Changing an antibody Fv against a DUF1064 domain-containing protein

The target is a DUF1064 domain-containing protein from a marine sediment metagenome: MNKYGAVRTFSALCGRQFDSKAEMRRAEELALMEKGDLIMDLEYQVKFVLCAKPRITITVDFKYYDCEKRLKVHEDVKGILTRDFRTKMAWLEQLHGIQVILSGNQDKLWKGY

The starting Fv, with its heavy chain (HC) and light chain (LC) each numbered sequentially: VH: EVQLVESGGGLVQPGGSLRLSCAASEFTFDIYAMSWVRQAPGKGLEWVSVIYPTGRSEYADSVKGRFTISRDNSKNTLYLQMNSLRAEDTGVYYCARNEKRVFAYWGQGTLVTVSS VL: DIQMTQSPSSLSASVGDRVTITCQASQDISNYLNWYQQKPGKAPKLLIFDATSLQTGVPSRFSASGSGTDFTFTISSLQPEDIATYYCHQSYDLPFTFGQGTRLEIK

A model of the two together, with the target as the first chain:
Amino acid sequence: MNKYGAVRTFSALCGRQFDSKAEMRRAEELALMEKGDLIMDLEYQVKFVLCAKPRITITVDFKYYDCEKRLKVHEDVKGILTRDFRTKMAWLEQLHGIQVILSGNQDKLWKGY
Amino acid sequence: EVQLVESGGGLVQPGGSLRLSCAASEFTFDIYAMSWVRQAPGKGLEWVSVIYPTGRSEYADSVKGRFTISRDNSKNTLYLQMNSLRAEDTGVYYCARNEKRVFAYWGQGTLVTVSS
Amino acid sequence: DIQMTQSPSSLSASVGDRVTITCQASQDISNYLNWYQQKPGKAPKLLIFDATSLQTGVPSRFSASGSGTDFTFTISSLQPEDIATYYCHQSYDLPFTFGQGTRLEIK
């Protein structure tokens, strides 16, 4: 179990453990989409270094290529969106031009810092 | 084991039409993209068309506007409607299941001959 | 469209020989390159996917390497049952395209 009370769960379809049921459900949906050629290059727990000294990183739940839209997607499932994570997302965008899509609230893209 | 069985090939005059079928079994048909791949006599392989689980379809330029790929998930069947057929459409037509864009499973093929 | 140029177009070799077939893409296709074997009168059979990965049930004498634009397929010790035509296939972008094929015969 992690700090926020989420239960780690194993997915036979994905062949790995996830930090929460919400993350696992989304991962399984993405895995089926990859099987059906709707996306490709699905990766889990993609780490970016924001600063080397002190060492500061952000880990994004999923990275994949959307085959129809022909663009890379970075996606994170959030039950709780902390100020620390918001800061890191803004930092990632500034450094690499990467905008993380948040799937815990499907009605809205994250737009603030 | 995955099984794909094509049918509907035959002899047809230029300008004519044929409908090919591919009966699928031993896998969950609904979740896979499916393709048609053809091979002219004595020649190499040519991808013709793909249909995705969503129903979206894509075609090779050589057949676009003349061929229509479709699927019936209730019957586990893939179709290719071929209209305005030309001599260069002659060949063996294979049904293939896409697996991460790779053709891991193929049917036996069905022969289409377009000749006067 | 991505053109796949395969070499040689045909070759003849003895049982036990090492056989090498090459495939060149007209643009960078990363590792989205696959190899198929087609025996006369039969459907193609997948041997290698994602440039280097051996399909389940394929003998270990088959191997492949490469990335980007230059790819190589190897049979380490040719067997009589390896008489076939071999095709490379790019799965990077539509339209998916194949090399013209390499017809392999046994001396």

All structures and effects on binding described here were computed, and none was tested experimentally.

In the first trial, the complex with the HC T54I variant was predicted to be far weaker than that with the starting design, the current lead. Thr54, in CDR-H2, had rested against the target's Leu38, and the variant had no reliable placement. Threonine's small size or its hydroxyl may have mattered even beside this hydrophobic residue.

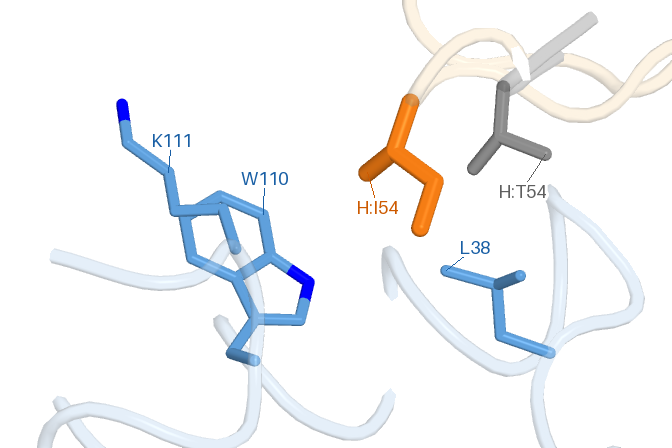
HC T54I near target Leu38, Trp110 and Lys111, with the old side chain gray, the new one orange and target residues blue. The close-ups each come from a single predicted structure, whose polar contacts are dashed; the description keeps to bonds found in a majority of the models.

Against the current lead, HC Y52R likely lost heavily on binding. Tyr52, also in CDR-H2, had lain against the target's Asp37 and Leu38, and no convincing complex formed with arginine. A positive charge near Asp37 apparently could not replace the ring's broad packing surface.

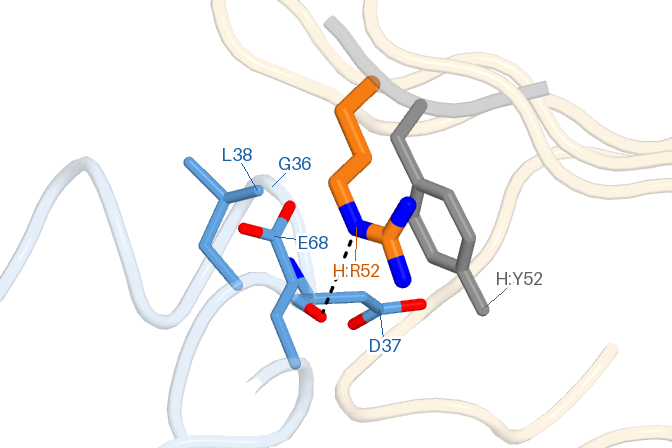
HC Y52R with target Gly36, Asp37, Leu38 and Glu68.

Introduced into the current lead, HC Y32W produced a loss in predicted binding. Tryptophan packed against the target's Lys35 just as this CDR-H1 tyrosine had, so the contacts did not explain the loss.

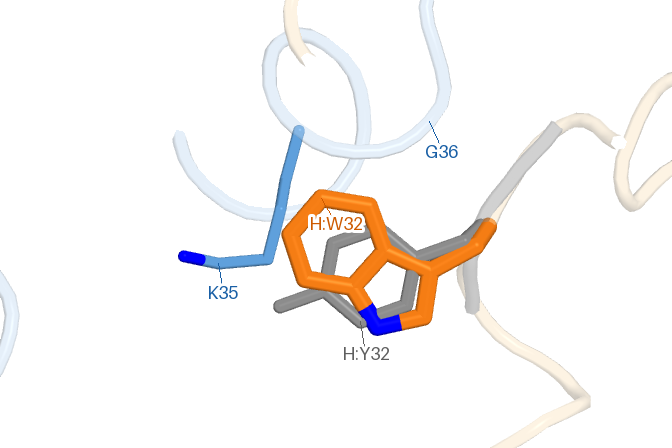
HC Y32W beside target Lys35 and Gly36.

The HC I31K variant was assessed next, and its modeled binding was weaker than the current lead's. Ile31, in CDR-H1, had packed against the target's Lys35, whereas lysine only grazed Leu32, Lys35 and Gly36. HC Glu99 gained a salt bridge to Lys35, but this seemingly did not repay the lost packing.

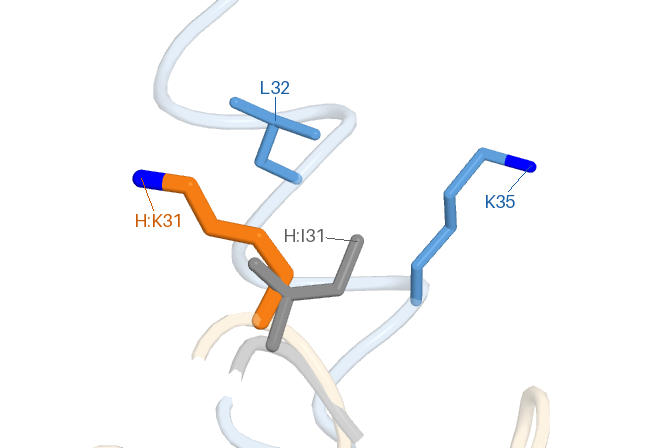
HC I31K near target Leu32 and Lys35.

What HC Y32H/K100L produced was much weaker predicted binding. Tyr32 had contacted the target's Lys35, while Lys100, in CDR-H3, had packed and formed a salt bridge with Glu34 and hydrogen-bonded to Asp37 through its backbone. The variant could not be placed with confidence, and neither change could be singled out.

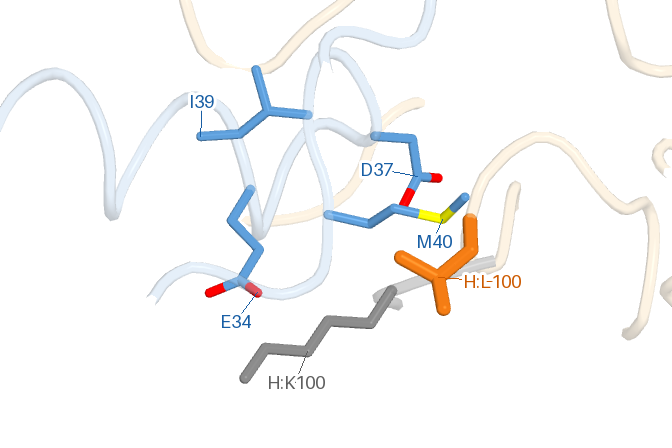
HC K100L with target Glu34, Asp37, Ile39 and Met40.

With HC I31T, the computed verdict was that binding worsened. Threonine gave up isoleucine's contact with the target's Lys35 and merely brushed Gly36. Like the lysine result, this suggested that nonpolar packing here was useful to the current lead.

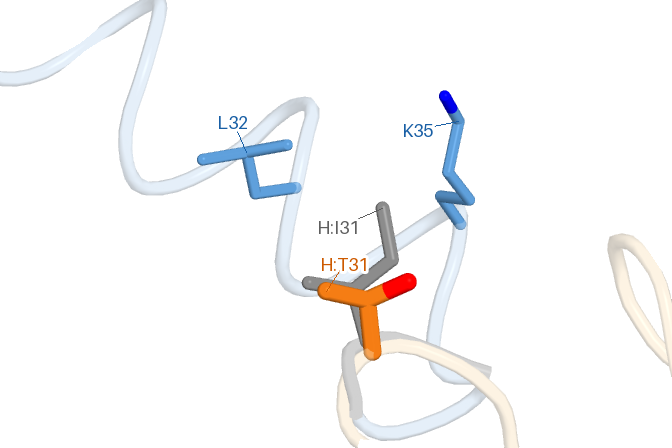
HC I31T near target Leu32 and Lys35.

The HC Y32M variant was predicted to bind the target more tightly than the current lead, and replaced it. Methionine kept the contact with the target's Lys35. Since tyrosine and tryptophan had made it too, a slimmer, flexible side chain perhaps fitted better along the hydrocarbon stem of that lysine.

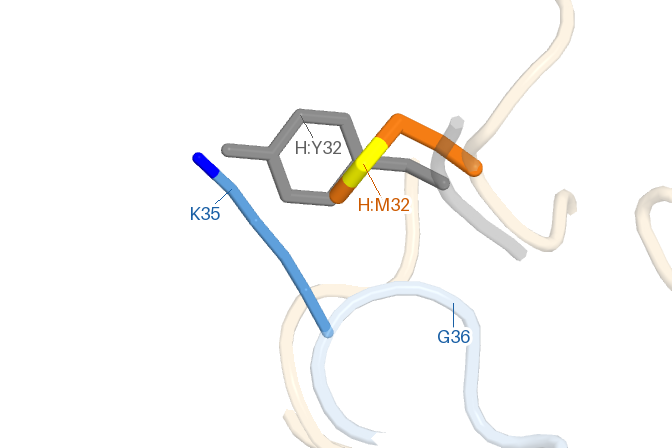
HC Y32M beside target Lys35 and Gly36.

Against the new lead, LC L94I likely tied on binding, and was set aside. Leu94, in CDR-L3, had no lasting contact with the target, and its isomer only skimmed the target's Arg70, consistent with a position at the rim of the interface.

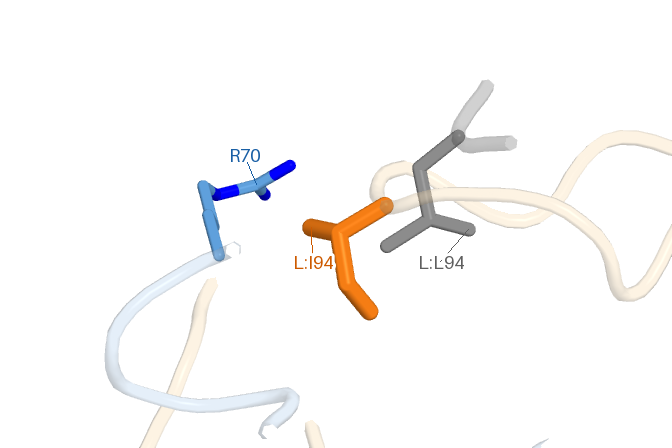
LC L94I near target Arg70.

Introduced together, HC Y52T/R101Y produced a large loss in predicted binding and left no dependable complex. Tyr52 had covered the target's Asp37 and Leu38. Arg101, in CDR-H3, had packed against Asp37 and Met40, with a backbone hydrogen bond to Asp37. Two supports for the same aspartate changed at once, and either could have been responsible.

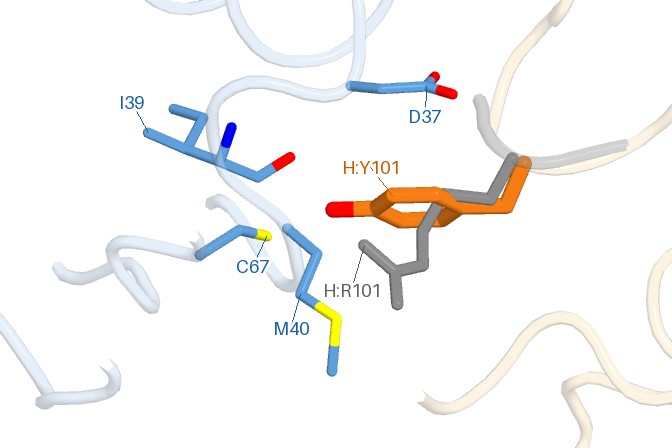
HC R101Y, overlaid on the earlier design's pose, with target Asp37, Ile39, Met40 and Cys67.

For HC T54Q with LC Y32D, modeled binding was far weaker than the current lead's, with no credible placement. Thr54 had touched the target's Leu38, and LC Tyr32, in CDR-L1, had packed on Met40 and hydrogen-bonded to Asp41. An aspartate there might repel Asp41, although the Thr54 change could also have caused the loss.

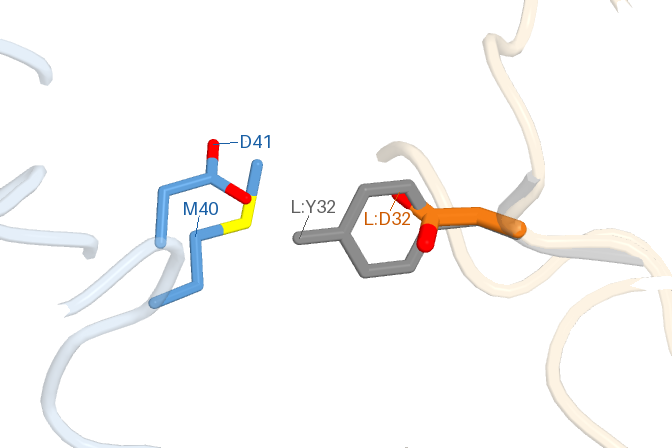
LC Y32D, overlaid on the earlier design's pose, with target Met40 and Asp41.

What HC R101N with LC Y32W produced was also much weaker predicted binding, without a trustworthy structure. Both original residues had packed against the target's Met40. Asparagine lacks arginine's reach, and tryptophan lacks the hydroxyl that could bond to the target's Asp41, but these effects were not separated.

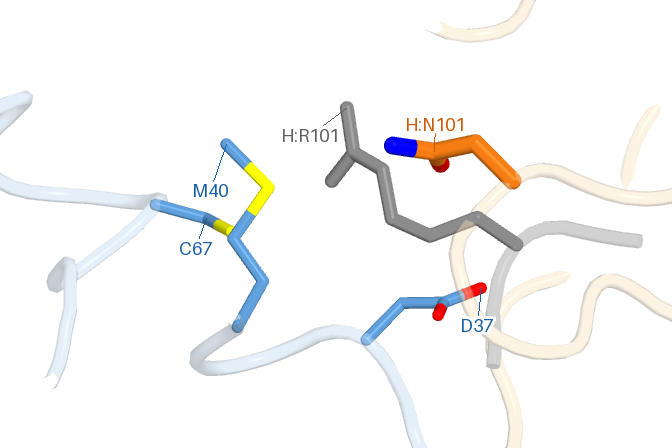
HC R101N with target Asp37, Met40 and Cys67.

For HC S57T/K100Y with LC Y32K, the computed verdict was improved binding, and this became the current lead. HC Lys100 had already lost its salt bridge to the target's Glu34 in the preceding lead. Tyrosine kept the Glu34 packing and the backbone bond to Asp37, and also reached Lys35. LC Lys32 stayed against the target's Met40 and replaced the hydrogen bond to Asp41 with a salt bridge. Elsewhere, HC Arg101 gained contact with the target's Cys67, and LC Tyr92 with Met40. HC position 57, in CDR-H2, made no steady contact before or after. Broader packing and charge pairing were plausible reasons, though no change was tested alone.

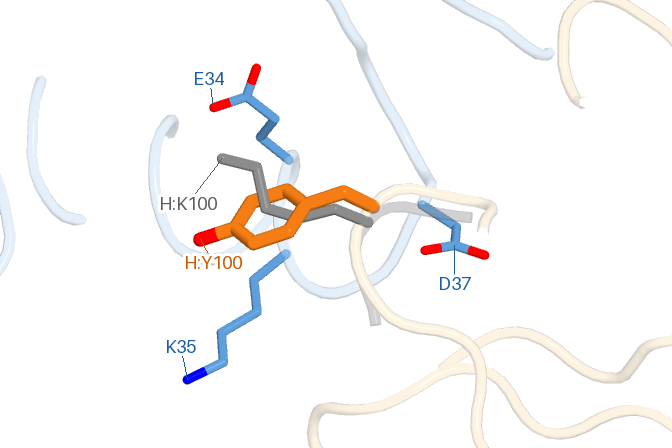
HC K100Y with target Glu34, Lys35 and Asp37.

The HC A33I/R101S variant was predicted to bind far less tightly than the current lead, and its position was uncertain. Ala33, in CDR-H1, had sat against the target's Asp37, and Arg101 had spanned Asp37, Met40 and Cys67. Isoleucine may have crowded the aspartate, or serine may have left a gap.

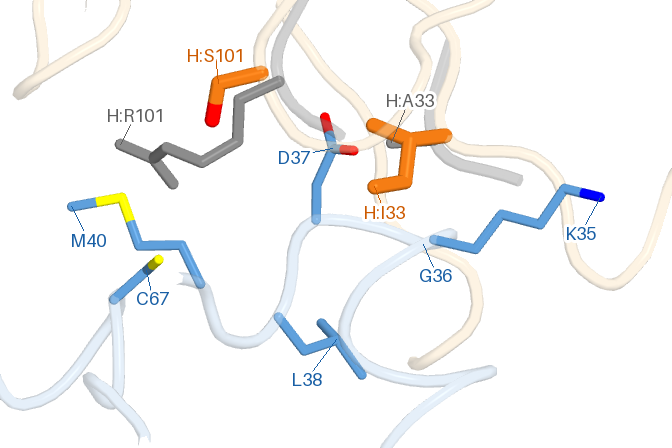
HC A33I/R101S, overlaid on the earlier design's pose, with target Lys35 through Leu38, Met40 and Cys67.

Against the current lead, HC I31L/R101H with LC D93M likely lost by a wide margin, giving no reliable complex. Ile31 by then only grazed the target's Leu32 and Gly36. The other changes seemed more suspect: histidine is shorter than Arg101, and methionine could not keep the salt bridge from Asp93, in CDR-L3, to the target's Arg70.

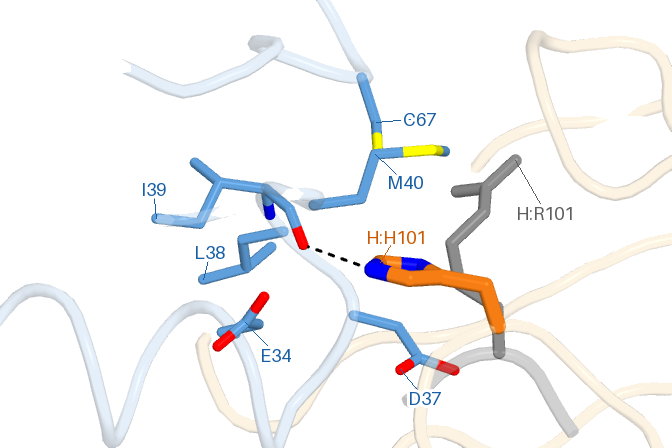
HC R101H with target Glu34, Asp37 through Met40, and Cys67.

Introduced into the current lead, HC T54V/R56Y with LC K32F produced a steep fall in predicted binding, and no convincing placement. Thr54 had contacted the target's Leu38, while Arg56, in CDR-H2, and LC Lys32 had formed salt bridges to Glu68 and Asp41. Removing both positive charges was a possible cause, confounded by another change at Thr54.

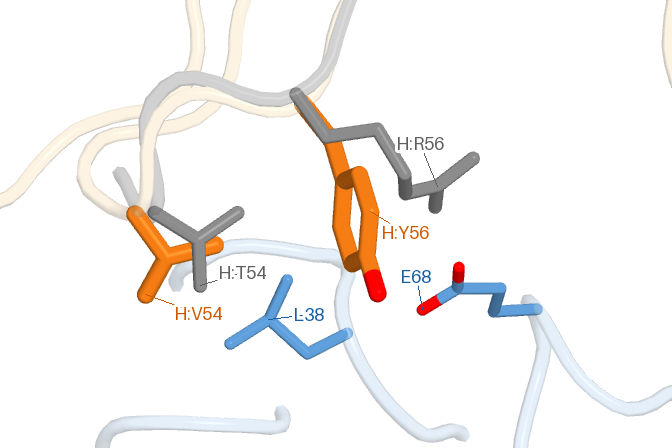
HC T54V/R56Y, overlaid on the earlier design's pose, with target Leu38 and Glu68.

The modeled binding of the HC A33V variant was far weaker than the current lead's. Alanine had fitted against the target's Asp37, and with valine no dependable complex emerged. Just two extra methyl groups sufficed, suggesting very little room there.

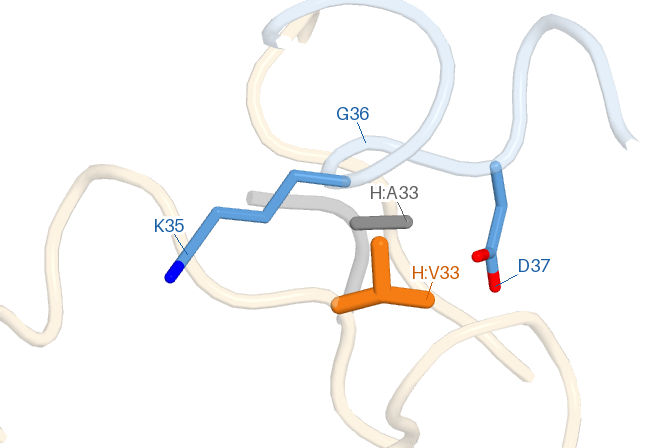
HC A33V with target Lys35, Gly36 and Asp37.

What HC P53N with LC L94I produced was tighter predicted binding, and both changes were kept. Pro53, in CDR-H2, had packed against the target's Gly36, whereas asparagine lightly touched Leu38. At LC position 94, a glancing contact with the target's Arg70 became a backbone hydrogen bond. Removing proline may have let its loop settle differently. However, L94I had been tested alone only in an earlier lead, where it tied, so the credit remained uncertain.

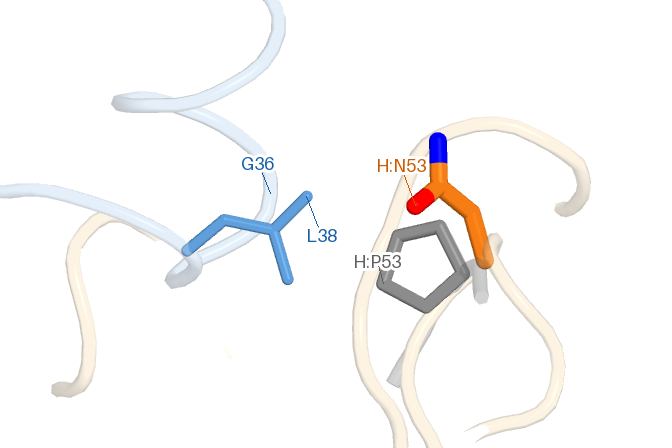
HC P53N near target Gly36 and Leu38.

This design was the best overall, carrying HC Y32M/P53N/S57T/K100Y and LC Y32K/L94I. It had a confidently modeled interface and was predicted to bind far better than the start.

Its sequence was: VH: EVQLVESGGGLVQPGGSLRLSCAASEFTFDIMAMSWVRQAPGKGLEWVSVIYNTGRTEYADSVKGRFTISRDNSKNTLYLQMNSLRAEDTGVYYCARNEYRVFAYWGQGTLVTVSS VL: DIQMTQSPSSLSASVGDRVTITCQASQDISNKLNWYQQKPGKAPKLLIFDATSLQTGVPSRFSASGSGTDFTFTISSLQPEDIATYYCHQSYDIPFTFGQGTRLEIK

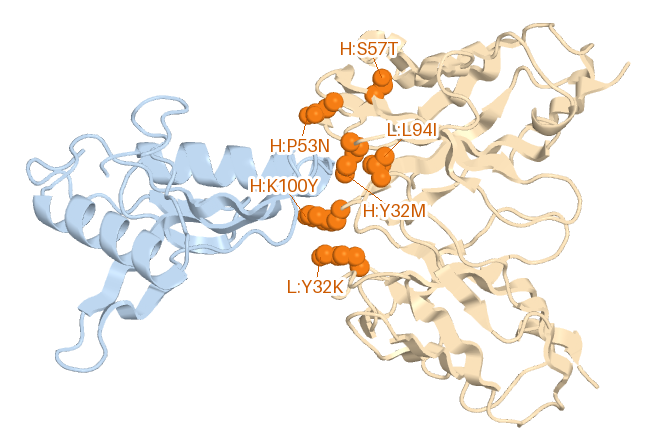
The whole final complex, with the target pale blue, the binder pale orange and side chains that differ from the start as orange spheres.

The predictions favored a binder that closely surrounded the target's Asp37, with a small Ala33, an aromatic Tyr52, a hydrogen-bonding Asn98 and backbone bonds from positions 100 and 101, all on the HC. At the target's Glu34 and Lys35, they favored packing from a flexible HC Met32 and, within a combined change, HC Tyr100. The target's Met40 was covered by the long HC Arg101 together with LC Lys32 and Tyr92. Around this center, the favored design paired opposite charges: HC Arg56 with the target's Glu68, LC Lys32 with Asp41, and LC Asp93 with Arg70.

On the HC, single changes argued against extra bulk at 33, tryptophan at 32, lysine or threonine at 31, arginine at 52 and isoleucine at 54. Every variant that replaced HC Arg101 or removed one of those three charge pairs also fared far worse in the predictions, but always alongside other changes, so the case for keeping them was less direct.